Reading an antibody interface with a Eubacterium limosum transcription factor

How does an antibody cover a patch of nonpolar side chains when charged residues crowd around it? Burying nonpolar surface is generally favorable, but taking water away from a charge is costly unless a partner replaces it. A largely helical site on our target, a transcription factor from Eubacterium limosum (possibly just one domain), poses this problem. All structures and outcomes here are computed predictions, and no binding was measured.

Target sequence: MGKSIGEKVKRAREARDISQQQLAQLIETSQVLICYIEQGKRKPGIRTAAKLSKVLEIEFEEFLED

Starting antibody Fv: VH: QVQLQESGPGLVKPSETLSLTCTVSGGSISDEGYVWGWIRQPPGKGLEWIGSIIALVLTYYNPSLKSRVTISVDTSKNQFSLKMNSMTAADTAVYYCARQSIKLIFNTKPSWVLVFDYWGQGTLVTVSS VL: QSALTQPPSVSGAPGQRVAISCTGSSANIGARSKVHWYQQLPRTAPKLLIYGANKRASGVPDRFSGSQSGTSASLVITGLQPEDEADYFCQSYDRRRSALVFGTGTKVTVL

Predicted starting complex, target first:
């Protein structure tokens, strides 16, 4: 609960032993966007958030938090 | 401008499956900026969220109902549907379809909220033998 | 055991102020989940009234206001009008239930 969404995305991706580039390929986006999301520099759009939620099993509502 | 209309049977026998369809007009269900959901209300009681489909990618269900609920989409008909198995008398309710949309909130930081901004008229489903 | 609890009813005379509480927990309002409010006129579908704790939806008069703090939220109606007689529901996200949750509902009666 105290972790940022970017940190949760990074941890979930690493727990699955996949790179930022591999995650980007899985959800059809750029590695740069994944990097920015994990750093907290960019908030994903609703479709990207839904895809991340599905692949990483993070609750969708967590992507709405600031 | 966006309008939603529920359709389906008003009477379902115990143990059978409810099947409801929501027809969207004045907008496209393929619009990736919106979420489409089902909510129910037992007569004289409160509202219960059943589930939603997000950007045609993710179905998201109330865990209390997840084992018997399926939400699906037919983009060619601009419709989304609810199936709920193993109906009982406790499932008697008005069933609403609704759209959820993103609103931006500017407090200390920009944030999103997802709200039910358009609702269908509702359809009463009675579970009775 | 409802995630969001509201008084069953409140009443006031025309022109008066009424307040509706929405009591949650650390799993919803207390975890910074924003509260939204819906008005349900008799025999109609709910309509969005307040979102993001305190923002009025389009067309909602400024006599409706909302706030949230701690684990609770409040809807205030000032200058109560006969047409405000309706059921009011708060709504938020509950992390323990992993679900969107609605409050128990409050019937506002205009005397």

Numbering is sequential along each chain and follows no antibody scheme. Antibody residues are labeled heavy-chain or light-chain; unlabeled residues belong to the target. The site offers nonpolar I46, A50, F60 and L64, basic K43, R47, K51 and K54, and acidic E59, E61, E65 and D66. Each mutant is made from, and compared with, the best design so far, called the parent sequence.

Mutant 1 combines heavy-chain E32L, S111H and W112Q. In the parent sequence, the glutamate forms a salt bridge with R47, the serine rests on D66, and the tryptophan covers K43, P44, G45 and L64. The ranking is essentially unchanged. Leucine still lies against R47, histidine meets E65, and glutamine only grazes F63 and L64. Neither the salt bridge nor the large ring seems indispensable, though the substitutions could offset one another. None is kept.

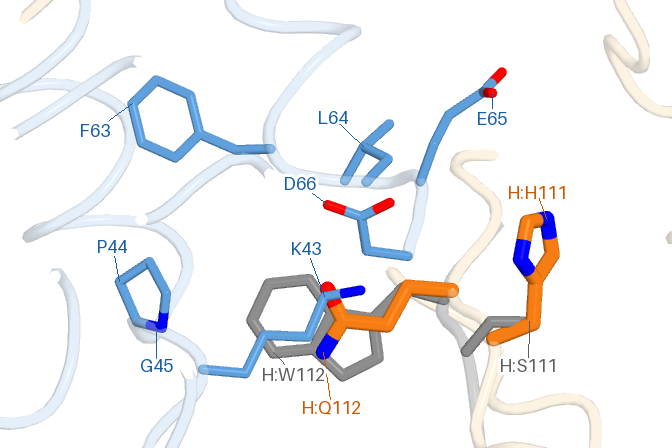
Heavy-chain W112Q and S111H near K43, L64, E65 and D66, with old side chains gray, new ones orange and target residues blue. Dashes in these pictures mark polar contacts in a single prediction; a bond that most other predictions lack is treated as absent in the text.

Mutant 2 makes heavy-chain I54E and A55Q in CDR-H2. The isoleucine sits on A50 and F60, while the alanine touches R47 and makes a backbone hydrogen bond to it. This pair ranks far lower. No reliable pose emerges, but placing a carboxylate against nonpolar surface is a plausible cost.

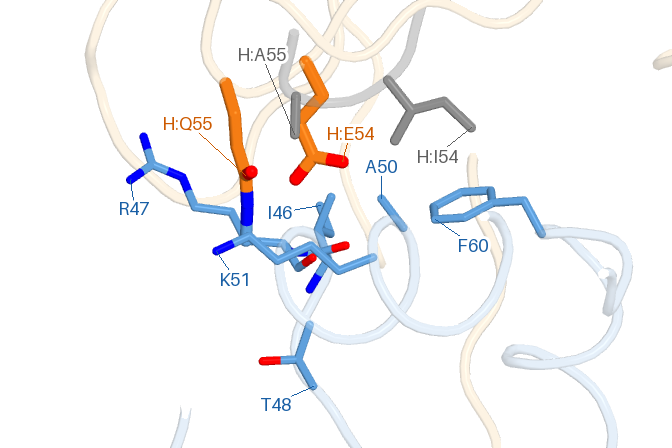
Heavy-chain I54E and A55Q beside R47, A50 and F60.

Mutant 3 carries light-chain S98L and L100Q in CDR-L3, where the old residues just brush E59 and E61, respectively. It ranks higher and becomes the parent sequence. The new leucine settles against E59, the glutamine still scarcely reaches E61, and heavy-chain L58 gains contact with F60. Closer packing probably helps, although neither substitution can be credited alone.

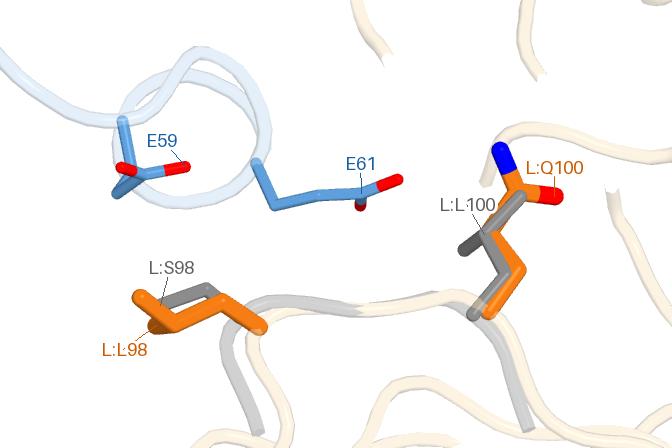
Light-chain S98L and L100Q with E59 and E61.

Mutant 4 joins heavy-chain W112S to light-chain R32G and K34Y. The tryptophan now contacts K43, P44 and L64, with a backbone-to-backbone hydrogen bond to L64; the arginine skims D66, and the lysine has no lasting contact. The result is computed to be about neutral, and the parent sequence stays. Serine still touches L64, and neither new light-chain residue engages the target. Light-chain Q100 gains a hydrogen bond to E61, perhaps compensating for the lost ring.

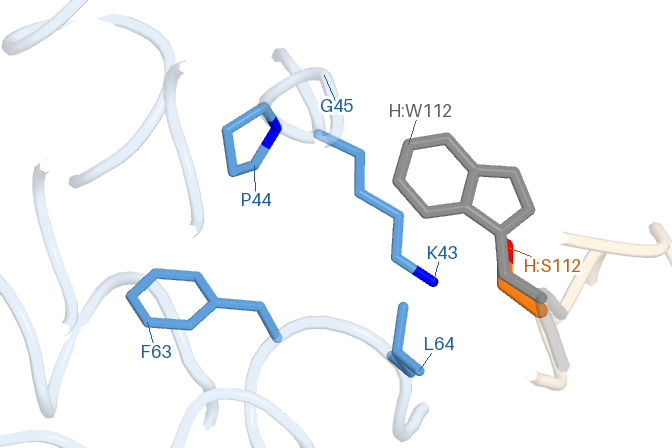
Heavy-chain W112S near K43, P44 and L64.

Mutant 5 replaces the same tryptophan through heavy-chain W112G and adds light-chain Y93I and Q100L, whose old side chains touch E61, the glutamine only faintly. It is predicted to destabilize the complex. Glycine retains only the backbone bond to L64, isoleucine meets E59 and E61, and leucine makes no stable contact. Lost packing and fewer polar groups near E61 may both matter.

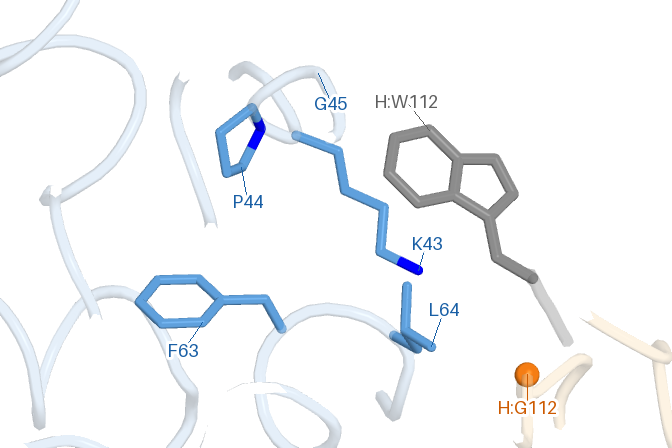
Heavy-chain W112G near K43, P44 and L64.

Mutant 6 pairs heavy-chain W112S, again removing the ring from K43, P44 and L64, with heavy-chain V113T, at a position without steady target contact. It ranks far worse, and its pose is uncertain. Since this serine is tolerated in mutant 4, suspicion falls on losing the valine, which may support CDR-H3, but the light chains also differ.

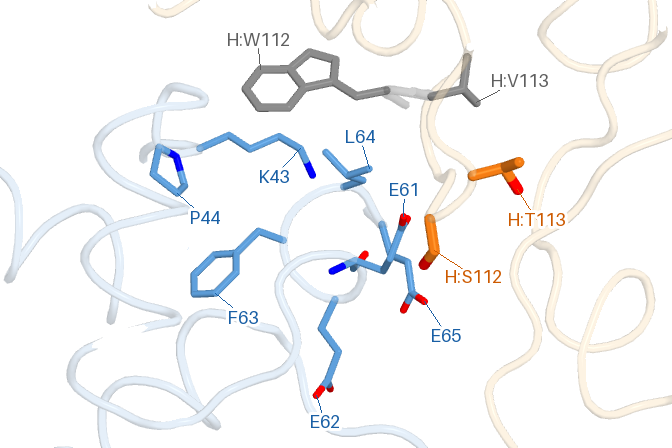
Heavy-chain W112S and V113T, laid onto the parent pose, near K43, E61 and L64.

Mutant 7 shortens two leucines with heavy-chain L58V and L114S. The first spans A50, K54 and F60, and the second lies on L64. The combination is computed to be unfavorable. Valine misses F60, serine only grazes E61 and L64, and heavy-chain V57 loses its backbone bond to K54. Thinner nonpolar coverage likely outweighs gains elsewhere, including a hydrogen bond from light-chain Q100 to E61.

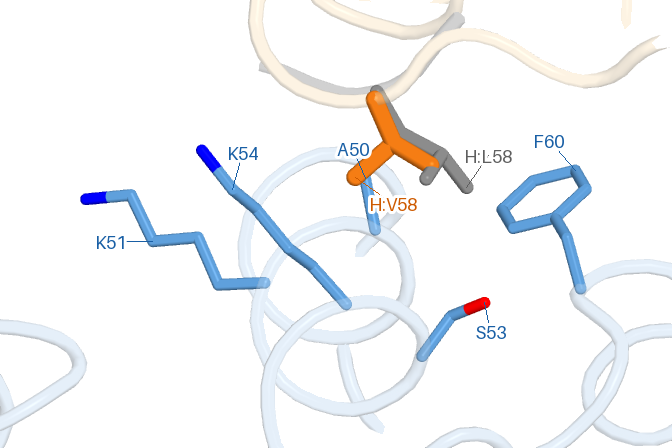
Heavy-chain L58V with A50, K54 and F60.

Mutant 8 introduces heavy-chain Y60I and L104E with light-chain K34Y. Of the old residues, only the tyrosine consistently touches the target, at E61. This mutant ranks far higher and becomes the parent sequence. None of the new side chains makes a steady contact, but light-chain R32 gains a salt bridge with E65 and light-chain Q100 a hydrogen bond to E61. The benefit looks indirect: removing the ring may let the light chain fit the acidic residues better, though no substitution is isolated.

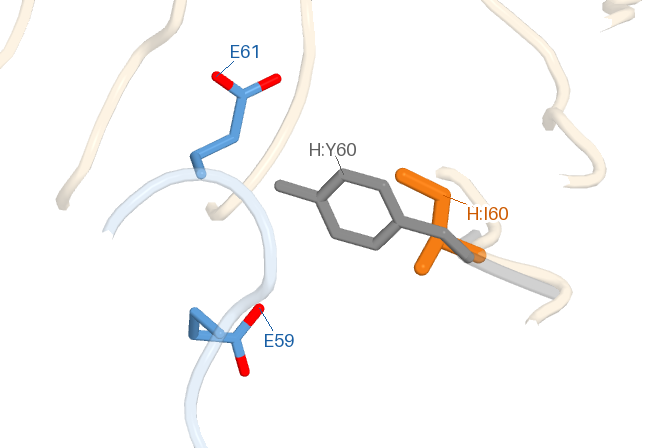
Heavy-chain Y60I beside E59 and E61.

Mutant 9 has heavy-chain A55P and W112G. The alanine lies against R47, and the tryptophan now against K43 and L64. The pair ranks lower. Proline keeps the backbone bond to R47 without the packing, glycine hardly reaches L64, and light-chain Q100 loses its bond to E61. New contacts with I46 and F60 apparently do not make up the difference.

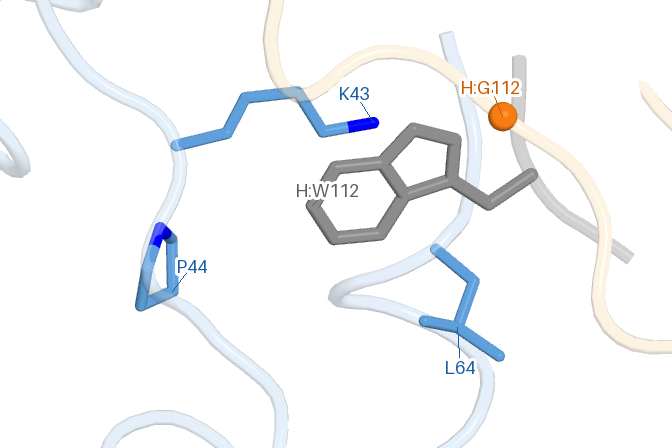
Heavy-chain W112G with K43, P44 and L64.

Mutant 10 combines heavy-chain V57D and W112G with light-chain L98F. The valine touches A50 and K51 and makes a backbone bond to K54, the tryptophan covers K43 and L64, and the leucine meets E59. Together they are predicted to destabilize the complex. Aspartate forms a salt bridge with K54 and phenylalanine stays on E59, but the valine and tryptophan packing disappears, as does the bond from heavy-chain A55 to R47. An ion pair may be poor compensation for that much lost fit.

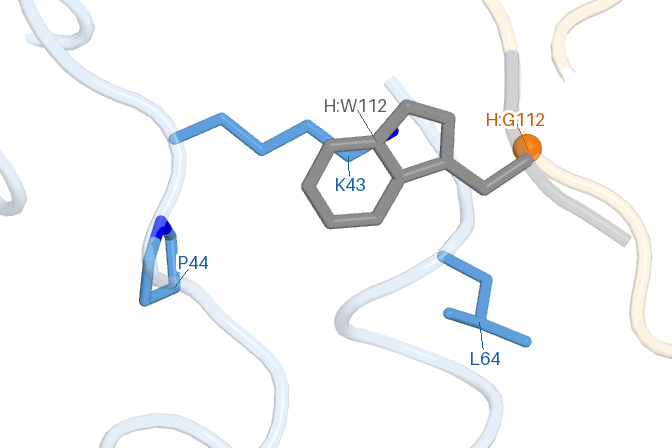
Heavy-chain W112G beside K43, P44 and L64.

Mutant 11 makes heavy-chain E32W and light-chain L98N, replacing the salt-bridge partner of R47 and the leucine on E59. It ranks worse. Both new residues touch the same partners, but the salt bridge and the bond between light-chain Q100 and E61 are gone. Mutant 1 tolerates losing that salt bridge, so tryptophan's bulk or the light-chain change may matter more.

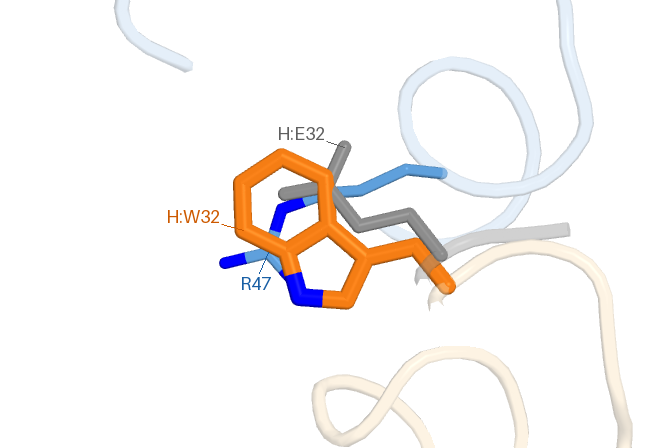
Heavy-chain E32W next to R47.

Mutant 12 carries heavy-chain G33A and I54L. The glycine skims I46, and the isoleucine contacts both A50 and F60. The pair is computed to be strongly unfavorable. Alanine still only skims I46, leucine keeps F60 but loses A50, and heavy-chain L58 comes off F60. Shape may matter here even between isomers, or CDR-H1 may need the backbone freedom of glycine.

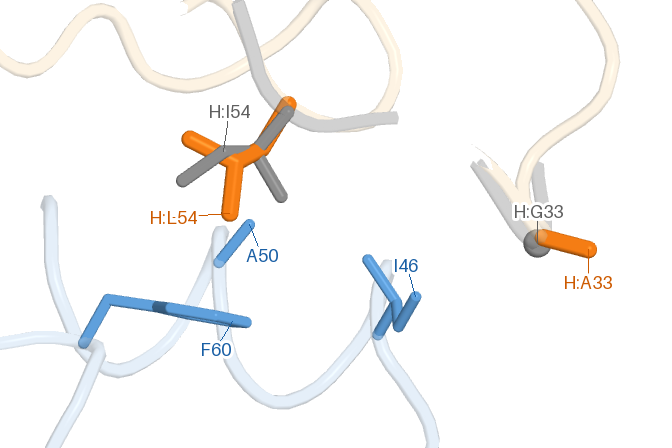
Heavy-chain I54L and G33A with I46, A50 and F60.

Mutant 13 couples heavy-chain E32W, at the R47 salt bridge, with light-chain Y93R, where tyrosine leans on E61. It ranks much lower. Tryptophan lies against R47 without the charge pairing, while arginine keeps the E61 contact and adds a salt bridge to E65. Light-chain Q100 again loses its bond to E61. Because E65 already has arginine partners, another probably adds little.

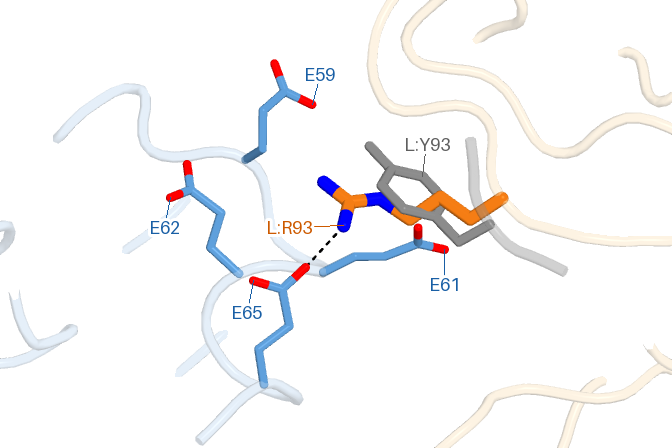
Light-chain Y93R among E59, E61, E62 and E65.

Mutant 14 contains heavy-chain Y34W, L58I and W112Y. The original tyrosine brushes I46, the leucine spans A50, K54 and F60, and the tryptophan covers K43 and L64. This set ranks worse. The new tyrosine preserves the contacts at its position, but the new tryptophan leaves I46, isoleucine misses F60, and heavy-chain V57 loses its bond to K54. The echo of mutant 7 suggests that branching near the backbone suits heavy-chain position 58 poorly.

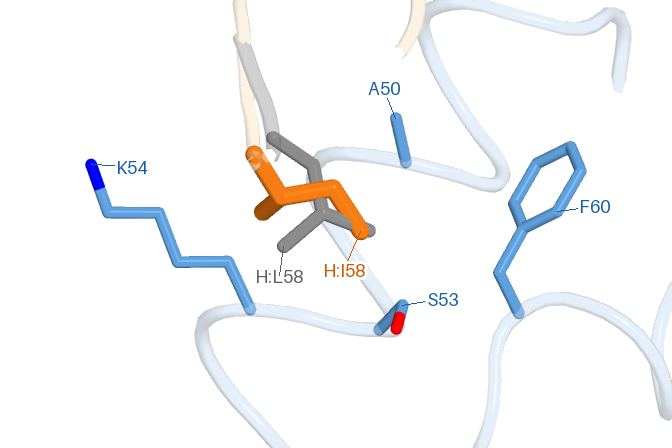
Heavy-chain L58I near A50, S53, K54 and F60.

Mutant 15 enlarges three residues through heavy-chain G33V, V57I and L58Y. The glycine grazes I46, while the valine and leucine together cover A50, K51, K54 and F60. A large destabilization of the complex is predicted. The new valine gains nothing on I46, isoleucine reaches R47 but lacks the K54 backbone bond, and tyrosine lies on S53 and K54, away from A50 and F60. The added bulk likely spoils a close fit.

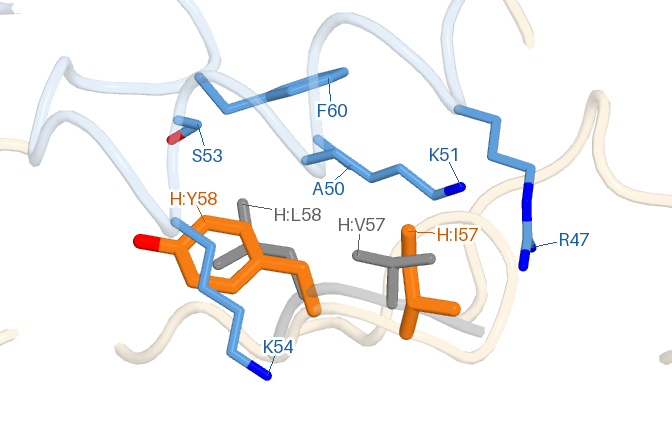
Heavy-chain V57I and L58Y with R47, A50, S53, K54 and F60.

Mutant 16 brings heavy-chain I54Y, L58Y and I102T. The first two old residues share A50 and F60, and the third rests on I46. The mutant ranks lower, and its pose shifts. Both tyrosines reach F60 and the second hydrogen-bonds to S53, but threonine scarcely meets I46. R47 gains a salt bridge with heavy-chain D31 while losing its contacts with heavy-chain A55. The rings seem to fit only by rearranging the interface.

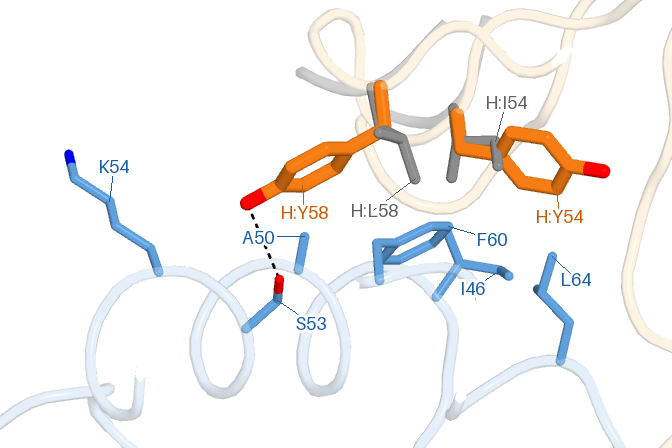
Heavy-chain L58Y and I54Y near A50, S53, F60 and L64, with the old binder laid onto the new pose.

Mutant 17 makes heavy-chain L56A and light-chain R95G. The leucine lightly touches R47, and the arginine forms a salt bridge with E65. The change is computed to be unfavorable. Neither replacement holds a target contact. The lost salt bridge is the likelier cause, although glycine may also loosen CDR-L3.

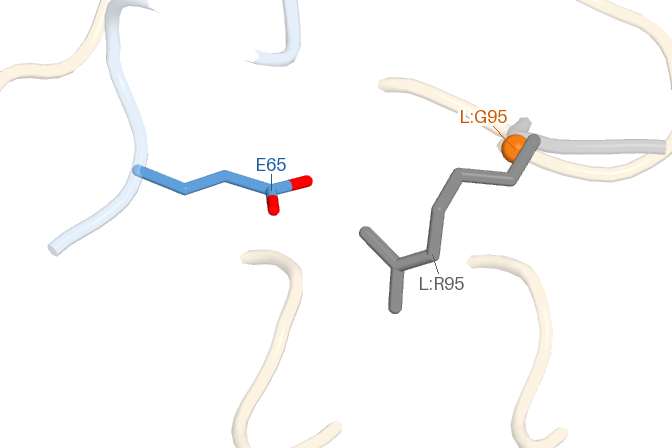
Light-chain R95G beside E65.

Mutant 18 combines heavy-chain I54F and L114R with light-chain L98N. The isoleucine sits on A50 and F60, and the leucines on L64 and E59, respectively. It ranks far worse. Phenylalanine retains only F60, arginine trades L64 for a salt bridge with E61, and asparagine just brushes E59. Light-chain Q100 also loses its bond to E61. Once more, a new ion pair appears unable to replace lost packing.

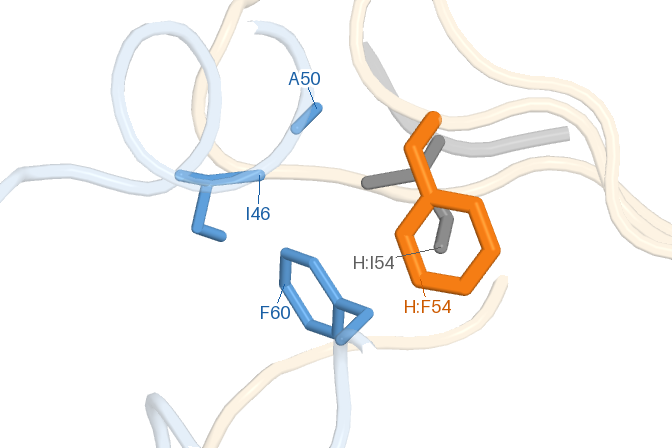
Heavy-chain I54F with I46, A50 and F60.

The best design overall is mutant 8, carrying heavy-chain Y60I and L104E and light-chain K34Y, S98L and L100Q. It ranks far higher than the starting antibody, and its interface is predicted with moderate confidence.

Final sequence: VH: QVQLQESGPGLVKPSETLSLTCTVSGGSISDEGYVWGWIRQPPGKGLEWIGSIIALVLTIYNPSLKSRVTISVDTSKNQFSLKMNSMTAADTAVYYCARQSIKEIFNTKPSWVLVFDYWGQGTLVTVSS VL: QSALTQPPSVSGAPGQRVAISCTGSSANIGARSYVHWYQQLPRTAPKLLIYGANKRASGVPDRFSGSQSGTSASLVITGLQPEDEADYFCQSYDRRRLAQVFGTGTKVTVL

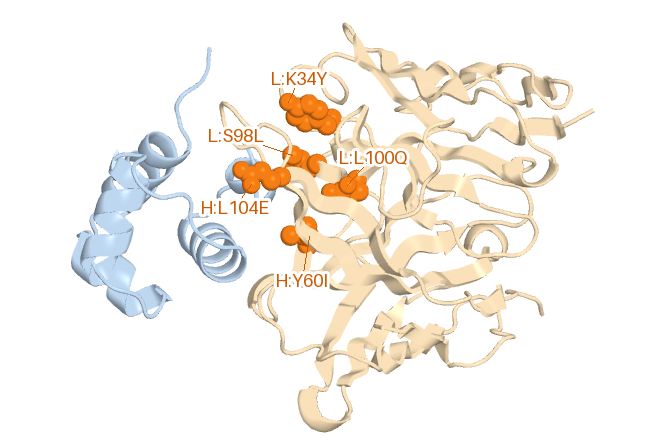
The final complex, with the target pale blue, the antibody pale orange and side chains that differ from the start as orange spheres.

What does this target want? Since every mutant changes several residues, preferences at single positions remain inferences. The predictions favor a closely fitted aliphatic center: heavy-chain I54 and L58 on A50 and F60, heavy-chain V57 on A50 and K51, heavy-chain I102 on I46, and heavy-chain L114 on L64. Backbone hydrogen bonds tie heavy-chain A55, V57 and W112 to R47, K54 and L64. Heavy-chain position 112 accepts glutamine or serine in some combinations, but every mutant with glycine there ranks lower.

Around that center, the predictions favor partners for the acidic edge: light-chain R32 and R95 for E65, light-chain Y93 and Q100 for E61, and light-chain L98 against E59. Heavy-chain E32 complements R47, though its charge appears negotiable. They disfavor combinations that enlarge heavy-chain G33, make heavy-chain V113 polar, or put charges, aromatic rings or different branching into the aliphatic center, even when a new salt bridge forms in return.